# Designing a nanobody against a bacterial SpoVG family protein

The surface this nanobody covers on its target, a bacterial SpoVG family protein, is mostly helical, with some neighbouring strand residues along one edge. It mixes charged and polar side chains with small and hydrophobic ones. Every structure and every verdict on binding here comes from prediction, and none from experiment.

Target sequence: MNITEVHVRMNARGKLRAFASITIDGWFVVRGLKVIEKVTGDLFVAMPTRDDNGRDICHPVHQQGRAYLTERVLAAYETTARGARDRDRQPTEGAQPQADA

Starting nanobody: EVQLAESGGGLVEPGGSLRLSCAASGRTDTIVSMGWGRQAPGKQRELVATIYVSGVKNYVDSVKGRFTISRDNAKNTVYLQMNSLKPEDTAVYYCNARALDGSGTAKSSWGQGTQVTVSS

Folding the sequences together gives this model.
């Protein structure tokens, strides 16, 4: 299993830092992942959940798989966060909406 | 748990270079990223460079273009090549690893630190 794309949309408020989606093997997408900052400052990549009970819709089945998913999402998150800071420091033309993370 | 061992600090003149090394041991199979933080006297520790298992690298602006992080996955070792050093780079440099805990949180572990001093 290979995560072939990660898209991240930054969130400006609170402990929910970003939304993310992953593409698996170039043909299967999982949306609704979240990057959450714990009170310690440590980050957690949450799976998409059901609205009615908060249960994960999907999840890695072992720690190595969760580590792989987590590193891919956090790497994209930090890259996106740096790009967002650079755009804010250099006023530019109107930005496109970042809706599909 | 992950244990971290740093080396390579020292005293260098402005414009000089140093290379830091850090070896990880213990529970390395849940490592998400490794990196380097630094702490100057009276300041909070800041991450300055991060490398993910996939090879993606991130730097803070103040070191971009001067510092290069790299990783030897076979040895679970990361390196920080520091070029064009400035007095402002003077700090204790700590190796960092982020690894999953039982809840899936990427928790930081830190080494004991190695002193880097840049002065004429």
């Amino acid at each position: 299993m290979n995560i072939t794309e990660v898209h991240v949309r930054m969130n400006a408020r609170g402990k929910l830092r970003a939304f993310a989606s992953i593409t698996i093997d170039g043909w299967f997408v999982v949306r609704g992942l979240k990057v959450i900052e714990k009170v310690t400052g440590d980050l957690f990549v949450a799976m998409p959940t059901r609205d009615d009970n908060g249960r994960d819709i999907c999840h890695p089945v072992h720690q190595q798989g969760r580590a792989y998913l987590t590193e891919r999402v956090l790497a994209a998150y930090e890259t996106t966060a740096r790009g967002a800071r650079d755009r804010d420091r250099q006023p530019t033309e109107g930005a496109q909406p970042q809706a599909d993370a | 748990e992950v244990q971290l061992a740093e080396s390579g600090g020292g005293l260098v003149e402005p414009g000089g270079s140093l290379r830091l090394s850090c070896a990880a041991s213990g529970r390395t199979d849940t490592i998400v990223s490794m990196g380097w933080g630094r702490q100057a006297p009276g300041k909070q520790r800041e991450l300055v460079a991060t490398i993910y298992v996939s090879g993606v690298k991130n730097y803070v602006d103040s070191v971009k273009g001067r510092f290069t992080i790299s990783r030897d996955n076979a040895k679970n070792t990361v390196y920080l090549q520091m070029n064009s050093l400035k007095p402002e780079d003077t700090a204790v440099y700590y190796c960092n690893a982020r690894a999953l805990d039982g809840s899936g949180t990427a928790k930081s572990s830190w080494g004991q630190g190695t002193q880097v001093t840049v002065s004429s």

Residues are numbered sequentially along each chain, without an antibody numbering scheme.

In the starting model, the binder's CDR1 loop rests V32 on target T70 and E71. CDR2 hydrogen bonds to target E71, E78 and R82 and covers L74 and A75. CDR3 lays L100 across target R66, A67 and T70, pairs R98 with target E78, and reaches the strand residues D42 and L43. Each mutant is built from the current lead, the best design so far, and compared with it. All substitutions are in the binder.

## 1. Positions 52 and 102

What happens with Y to Q at position 52 in CDR2, together with G to P at position 102 in CDR3? Predicted affinity decreases sharply, and the model finds no reliable placement for the binder. Y52 lies against target E71, L74 and A75 and hydrogen bonds to E78, while G102 only grazes target Q63. Glutamine gives up the ring and proline restricts the loop, so either could be responsible.

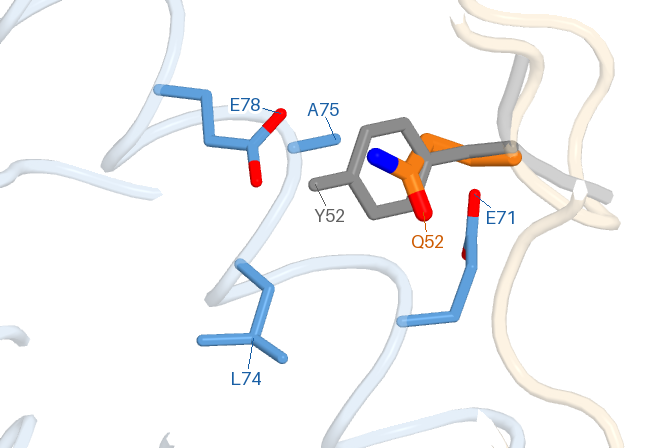
Y to Q at position 52 beside target E71, L74, A75 and E78, with the old side chain gray, the new one orange and target residues blue. Throughout, dashed lines are the polar contacts of just the one model drawn; only those that persist from model to model count as bonds in the text.

## 2. Position 30

How does T to L at position 30, in CDR1, fare? The mutant comes out far ahead in the prediction and becomes the current lead. Threonine only brushes target Q63 and A67, whereas the longer leucine settles against Q63. Next door, binder D29 gains packing and a hydrogen bond with target Q64. These contacts apparently outweigh the loss of the salt bridge from binder R98 to target E78.

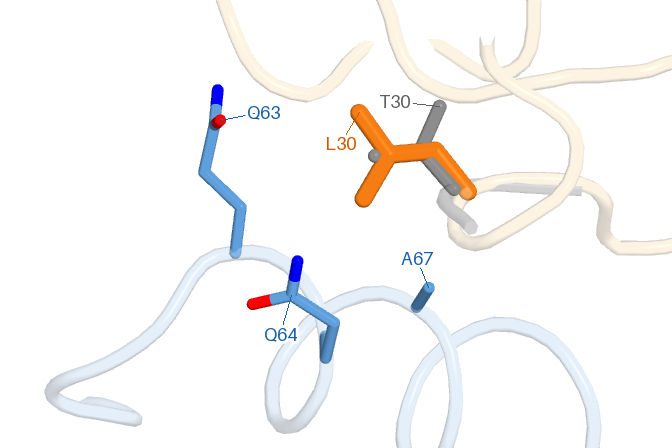
T to L at position 30, with target Q63, Q64 and A67.

## 3. Position 106

What follows from A to Q at position 106, in CDR3? Predicted affinity decreases greatly, leaving no trustworthy pose. A106 makes a backbone-to-backbone hydrogen bond with target L43. Glutamine has the same backbone groups, so the likely problem is a side chain too large to let the two chains approach.

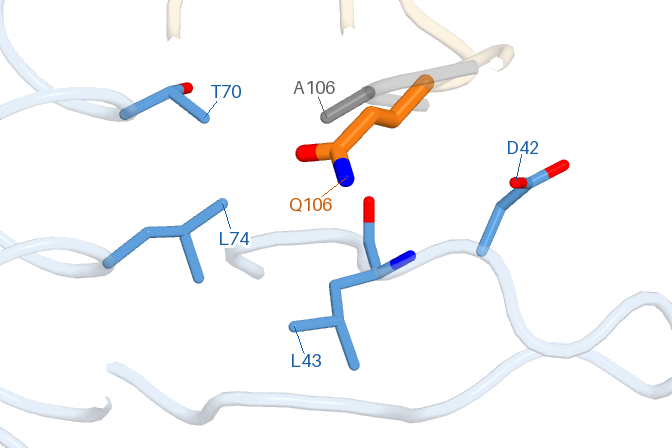
A to Q at position 106, laid onto the earlier design's pose, with target D42, L43, T70 and L74.

## 4. Position 104

And G to L at position 104, in the same loop? This mutant is predicted to bind much more weakly. Glycine hardly reaches target F44 and R66, and leucine packs against both, so the contacts do not explain the loss. The loop may need a backbone shape that glycine adopts more easily.

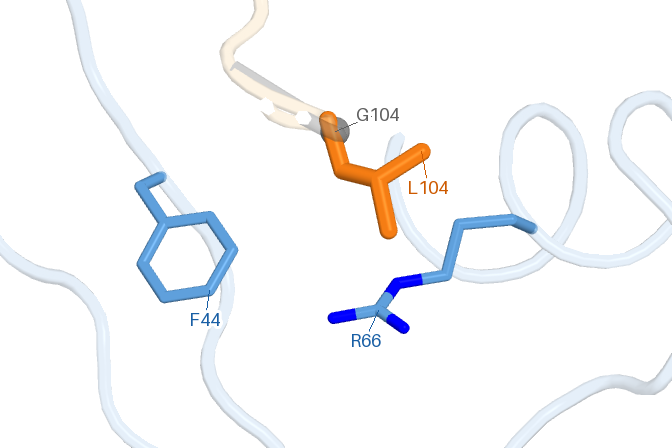
G to L at position 104, with target F44 and R66.

## 5. Position 101

What does D to T at position 101, also in CDR3, do? It comes out far behind in the prediction, with no dependable pose. In the current lead, D101 only skims target Q63, too little contact to account for the result. Aspartate often stabilizes turns, so it may be shaping the loop.

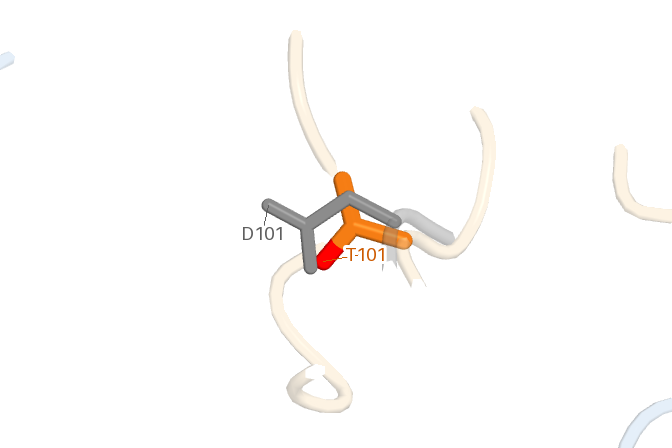
D to T at position 101, with no target residue close enough to be drawn.

## 6. Position 52

How does Y to N at position 52 do on its own? Predicted affinity decreases steeply, and the binder's placement becomes uncertain. Y52 spans target E71, L74, A75 and E78, and hydrogen bonds to E78. Asparagine can also form hydrogen bonds, but is probably too short and polar to replace a ring lying across the helix.

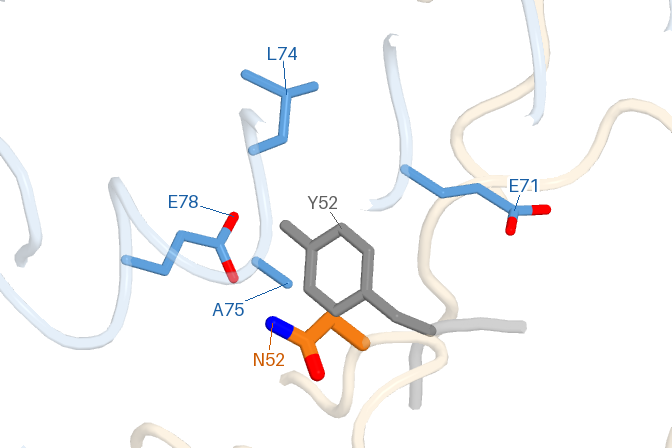
Y to N at position 52, with target E71, L74, A75 and E78.

## 7. Positions 30 and 52

What about L to Y at position 30 with Y to M at position 52? The pair is predicted to bind far more weakly, and no convincing complex emerges. Tyrosine adds bulk where L30 meets target Q63, and methionine puts a flexible chain where a flat ring covers target L74 and A75. Their effects cannot be separated.

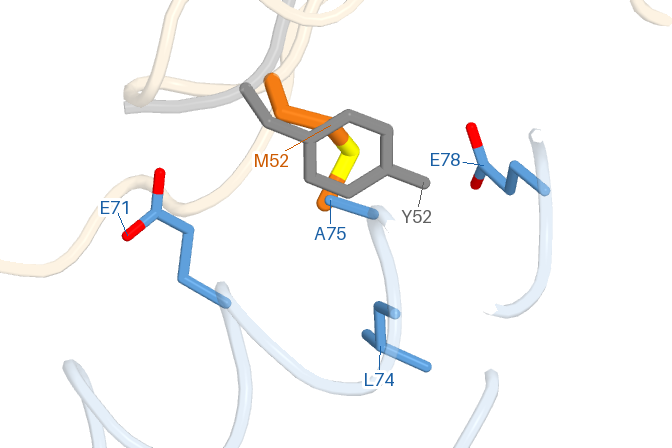
Y to M at position 52, with target E71, L74, A75 and E78.

## 8. Positions 54 and 104

Where does S to G at position 54, in CDR2, lead when combined with G to L at position 104? The mutant falls far behind in the prediction and has no reliable pose. S54 hydrogen bonds to target E71 through both backbone and side chain, and glycine removes the hydroxyl. However, L104 beside target F44 and R66 is already costly alone, so this says little about G54.

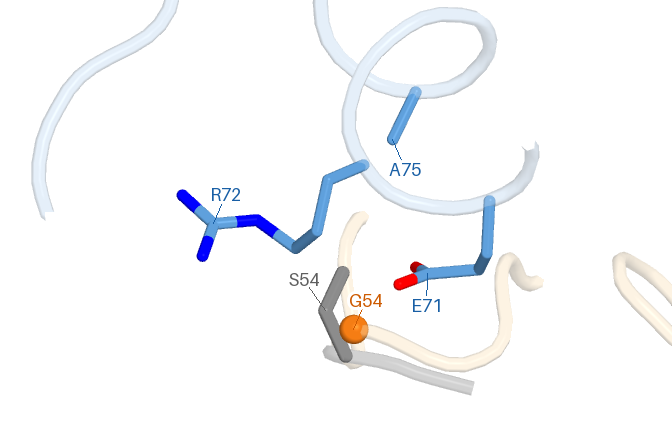
S to G at position 54, laid onto the earlier design's pose, with target E71, R72 and A75.

## 9. Position 56

What is the effect of V to F at position 56, in CDR2? Predicted affinity decreases. Phenylalanine rests on target A75 just as valine does, without finding another partner. Binder R98 regains its salt bridge to target E78, but binder N58 loses its packing there. The larger ring may disturb its neighbours while adding little.

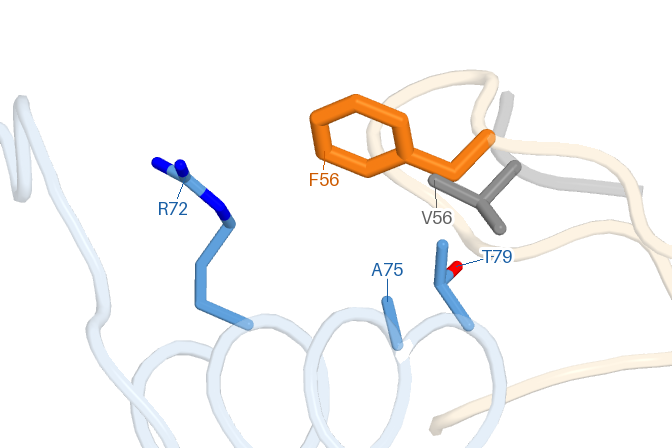
V to F at position 56, with target R72, A75 and T79.

## 10. Position 32

How does V to F play out at position 32, in CDR1? The mutant is predicted to bind much more weakly, and the model cannot dock it with confidence. V32 sits against target T70 and E71, in the middle of the covered surface. A ring there probably holds the binder away from the helix.

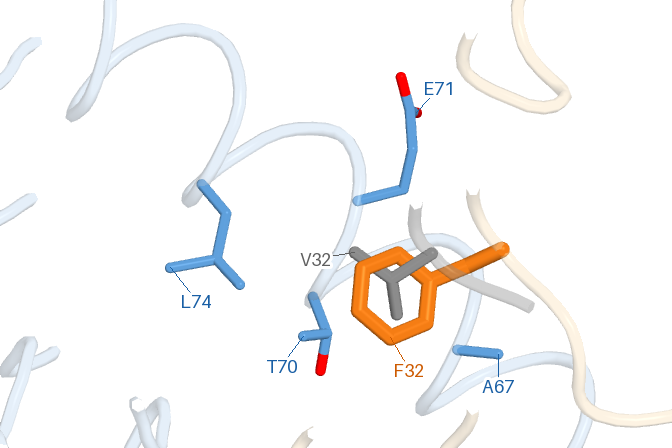
V to F at position 32, with target A67, T70, E71 and L74.

## 11. Positions 27 and 52

What comes of R to N at position 27, in CDR1, plus Y to V at position 52? Predicted affinity decreases heavily, with no credible pose. R27 has only glancing contact with target Q63 and Q64, while Y52 covers the stretch from target E71 to E78. Losing the ring is the likelier cause, given the asparagine mutant at 52, but neither substitution is tested alone.

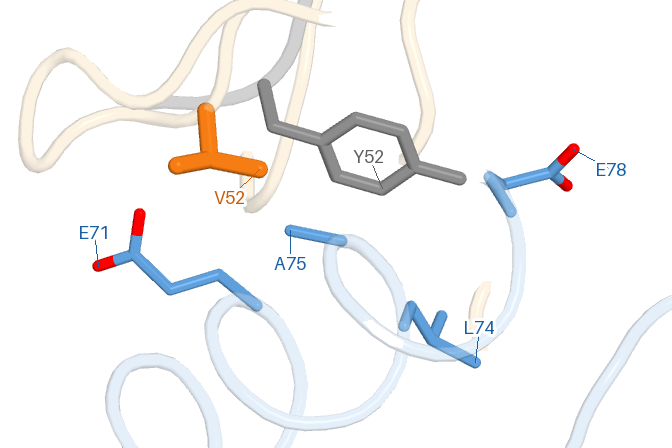
Y to V at position 52, with target E71, L74, A75 and E78.

## 12. Position 54

What does S to H at position 54 bring? It comes out far behind in the prediction. Histidine keeps both kinds of hydrogen bond to target E71 and adds packing on target Y68 and E71. Meanwhile, binder Y52 and N58 both lose their packing on target E78, which suggests that making room for histidine shifts the rest of CDR2.

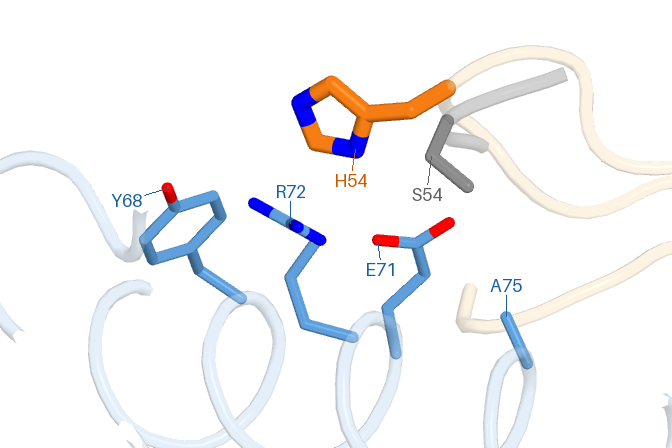
S to H at position 54, with target Y68, E71, R72 and A75.

## 13. Position 30

How does L to I at position 30 compare? Predicted affinity is essentially unchanged, and the current lead keeps its leucine. Isoleucine leans on target Q63 in the same way. This site at the edge of the interface seems to accept either branching pattern in a hydrophobic side chain of this size.

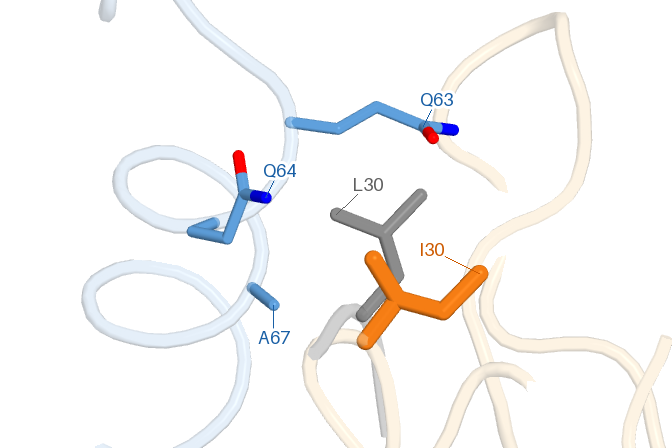
L to I at position 30, with target Q63, Q64 and A67.

## 14. Position 100

What happens with L to N at position 100, in CDR3? The mutant is predicted to bind far more weakly, and no pose is well supported. L100 covers target R66, A67 and T70, all of which offer nonpolar carbon to pack against. Asparagine is similar in shape, but its amide would probably be buried without suitable hydrogen-bond partners.

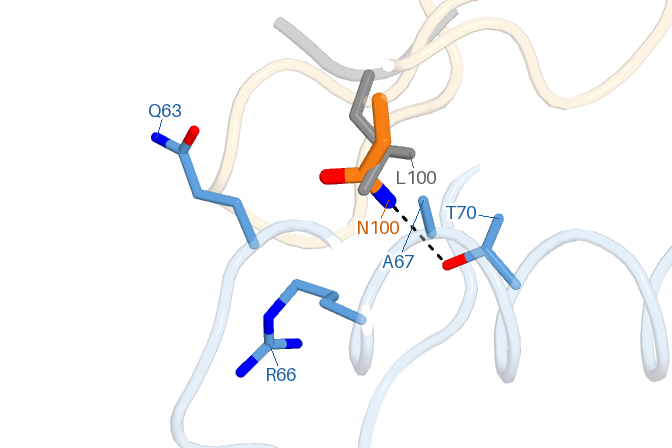
L to N at position 100, with target Q63, R66, A67 and T70.

## 15. Position 58

And N to L at position 58, in CDR2? Predicted affinity increases, and this mutant becomes the current lead. Both residues pack against target E78, but leucine may better suit the glutamate's hydrocarbon stem. The salt bridge from binder R98 to E78 also returns. It returns in the F56 mutant too, so that bridge alone does not ensure a gain.

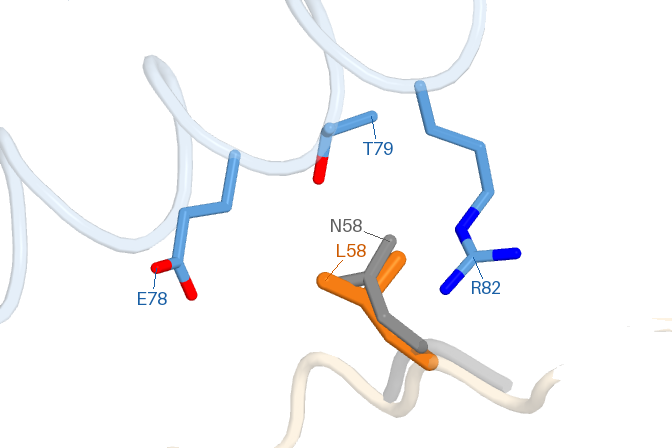
N to L at position 58, with target E78, T79 and R82.

## 16. Positions 32 and 104

What results from V to F at position 32 with G to S at position 104? The pair lands far behind in the prediction, without a reliable placement. F32 again adds bulk where valine meets target T70 and E71, which alone causes a large loss. Whether serine is tolerated near target F44 and R66 remains open.

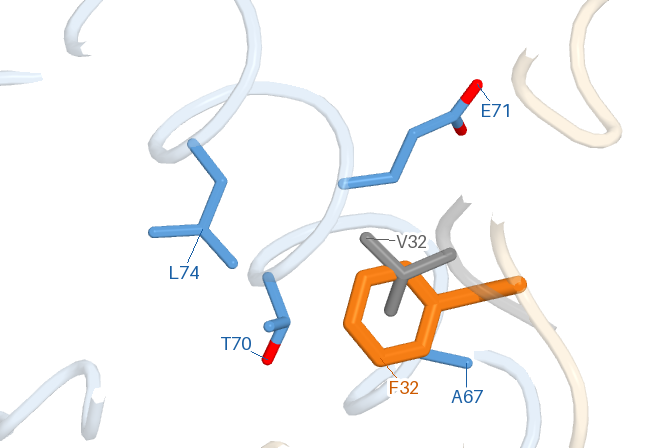
V to F at position 32, with target A67, T70, E71 and L74.

## 17. Positions 29 and 52

How do D to T at position 29, in CDR1, and Y to F at position 52 fare together? The mutant is predicted to bind more tightly, and both substitutions enter the current lead. T29 keeps the packing on target Q64 but drops the hydrogen bond. F52 likewise loses the hydrogen bond to target E78, yet packs on E71, L74, A75 and E78, while binder V32 gains contact with target A67. Neither substitution can take the credit alone, but the ring at 52 appears to matter more than its hydroxyl.

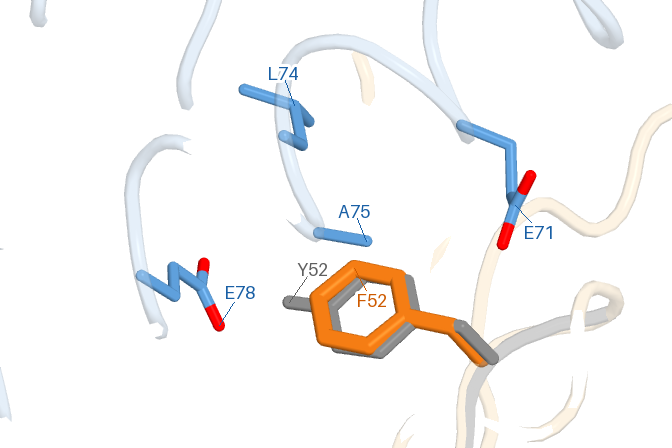
Y to F at position 52, with target E71, L74, A75 and E78.

## 18. Position 100

What does L to F at position 100 do? Predicted affinity decreases by a wide margin. The ring adds target Q63 to the leucine's contacts, binder G104 gains a backbone hydrogen bond with target V45, and binder T105 engages target K38. In CDR1, however, L30 loses target Q63 and Q64, and V32 loses target A67. The bulkier residue seems to seat CDR3 at CDR1's expense.

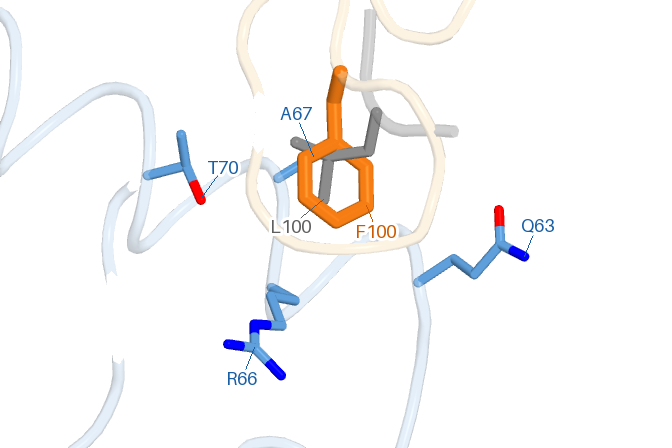
L to F at position 100, with target Q63, R66, A67 and T70.

## 19. Positions 54 and 106

What about S to D at position 54 with A to R at position 106? The mutant comes out far behind in the prediction, and its pose is unresolved. Aspartate brings a negative charge to the site that hydrogen bonds with target E71, itself negative. Arginine adds bulk where the backbone pairs with target L43. Either could explain the loss.

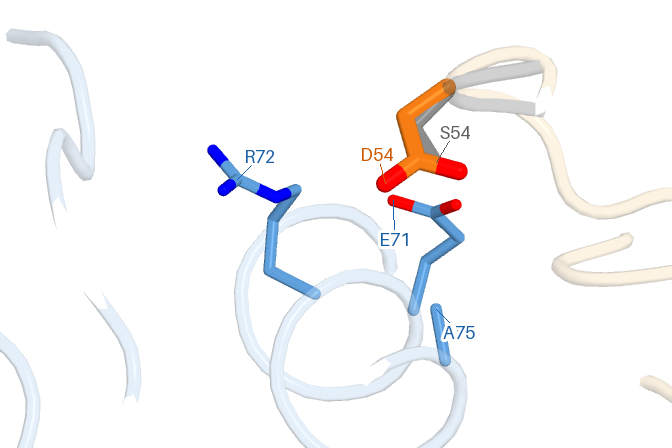
S to D at position 54, laid onto the earlier design's pose, with target E71, R72 and A75.

## What this target wants from a binder

The best design overall is mutant 17, which carries T29, L30, F52 and L58. It is predicted to bind much more tightly than the starting nanobody, with a confidently modelled interface.

Final nanobody: EVQLAESGGGLVEPGGSLRLSCAASGRTTLIVSMGWGRQAPGKQRELVATIFVSGVKLYVDSVKGRFTISRDNAKNTVYLQMNSLKPEDTAVYYCNARALDGSGTAKSSWGQGTQVTVSS

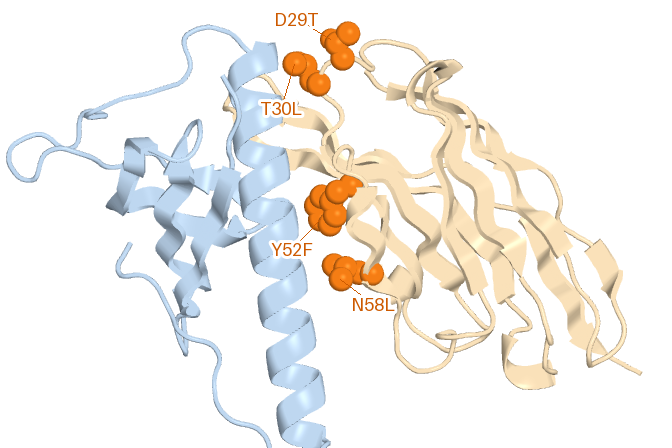
The whole final complex, with the target pale blue, the binder pale orange and side chains that differ from the start as orange spheres.

The predictions favor closely fitted hydrophobic side chains along the target's helical surface. Binder position 30 takes leucine or isoleucine against target Q63, and position 32 a compact valine against A67, T70 and E71. Position 100 suits leucine over target R66, A67 and T70. Position 52 does best with an aromatic ring across target E71, L74, A75 and E78, flanked by binder V56 on A75 and L58 on E78.

Polar contacts complete the modelled interface. The binder's V53 backbone and small, neutral S54 hydrogen bond to target E71, and its A106 backbone pairs with target L43. Binder R98 forms a salt bridge with target E78, and framework residues D61 and K64 do so with target R89 and D86, though none of these bridges is tested by direct substitution.

The predictions argue against larger side chains at binder positions 32, 54, 56, 100, 104 and 106, against asparagine at 52 or 100, and against threonine in place of D101. They favor an added contact when the neighbouring loops keep their fit, and even then the loop's own shape may matter more.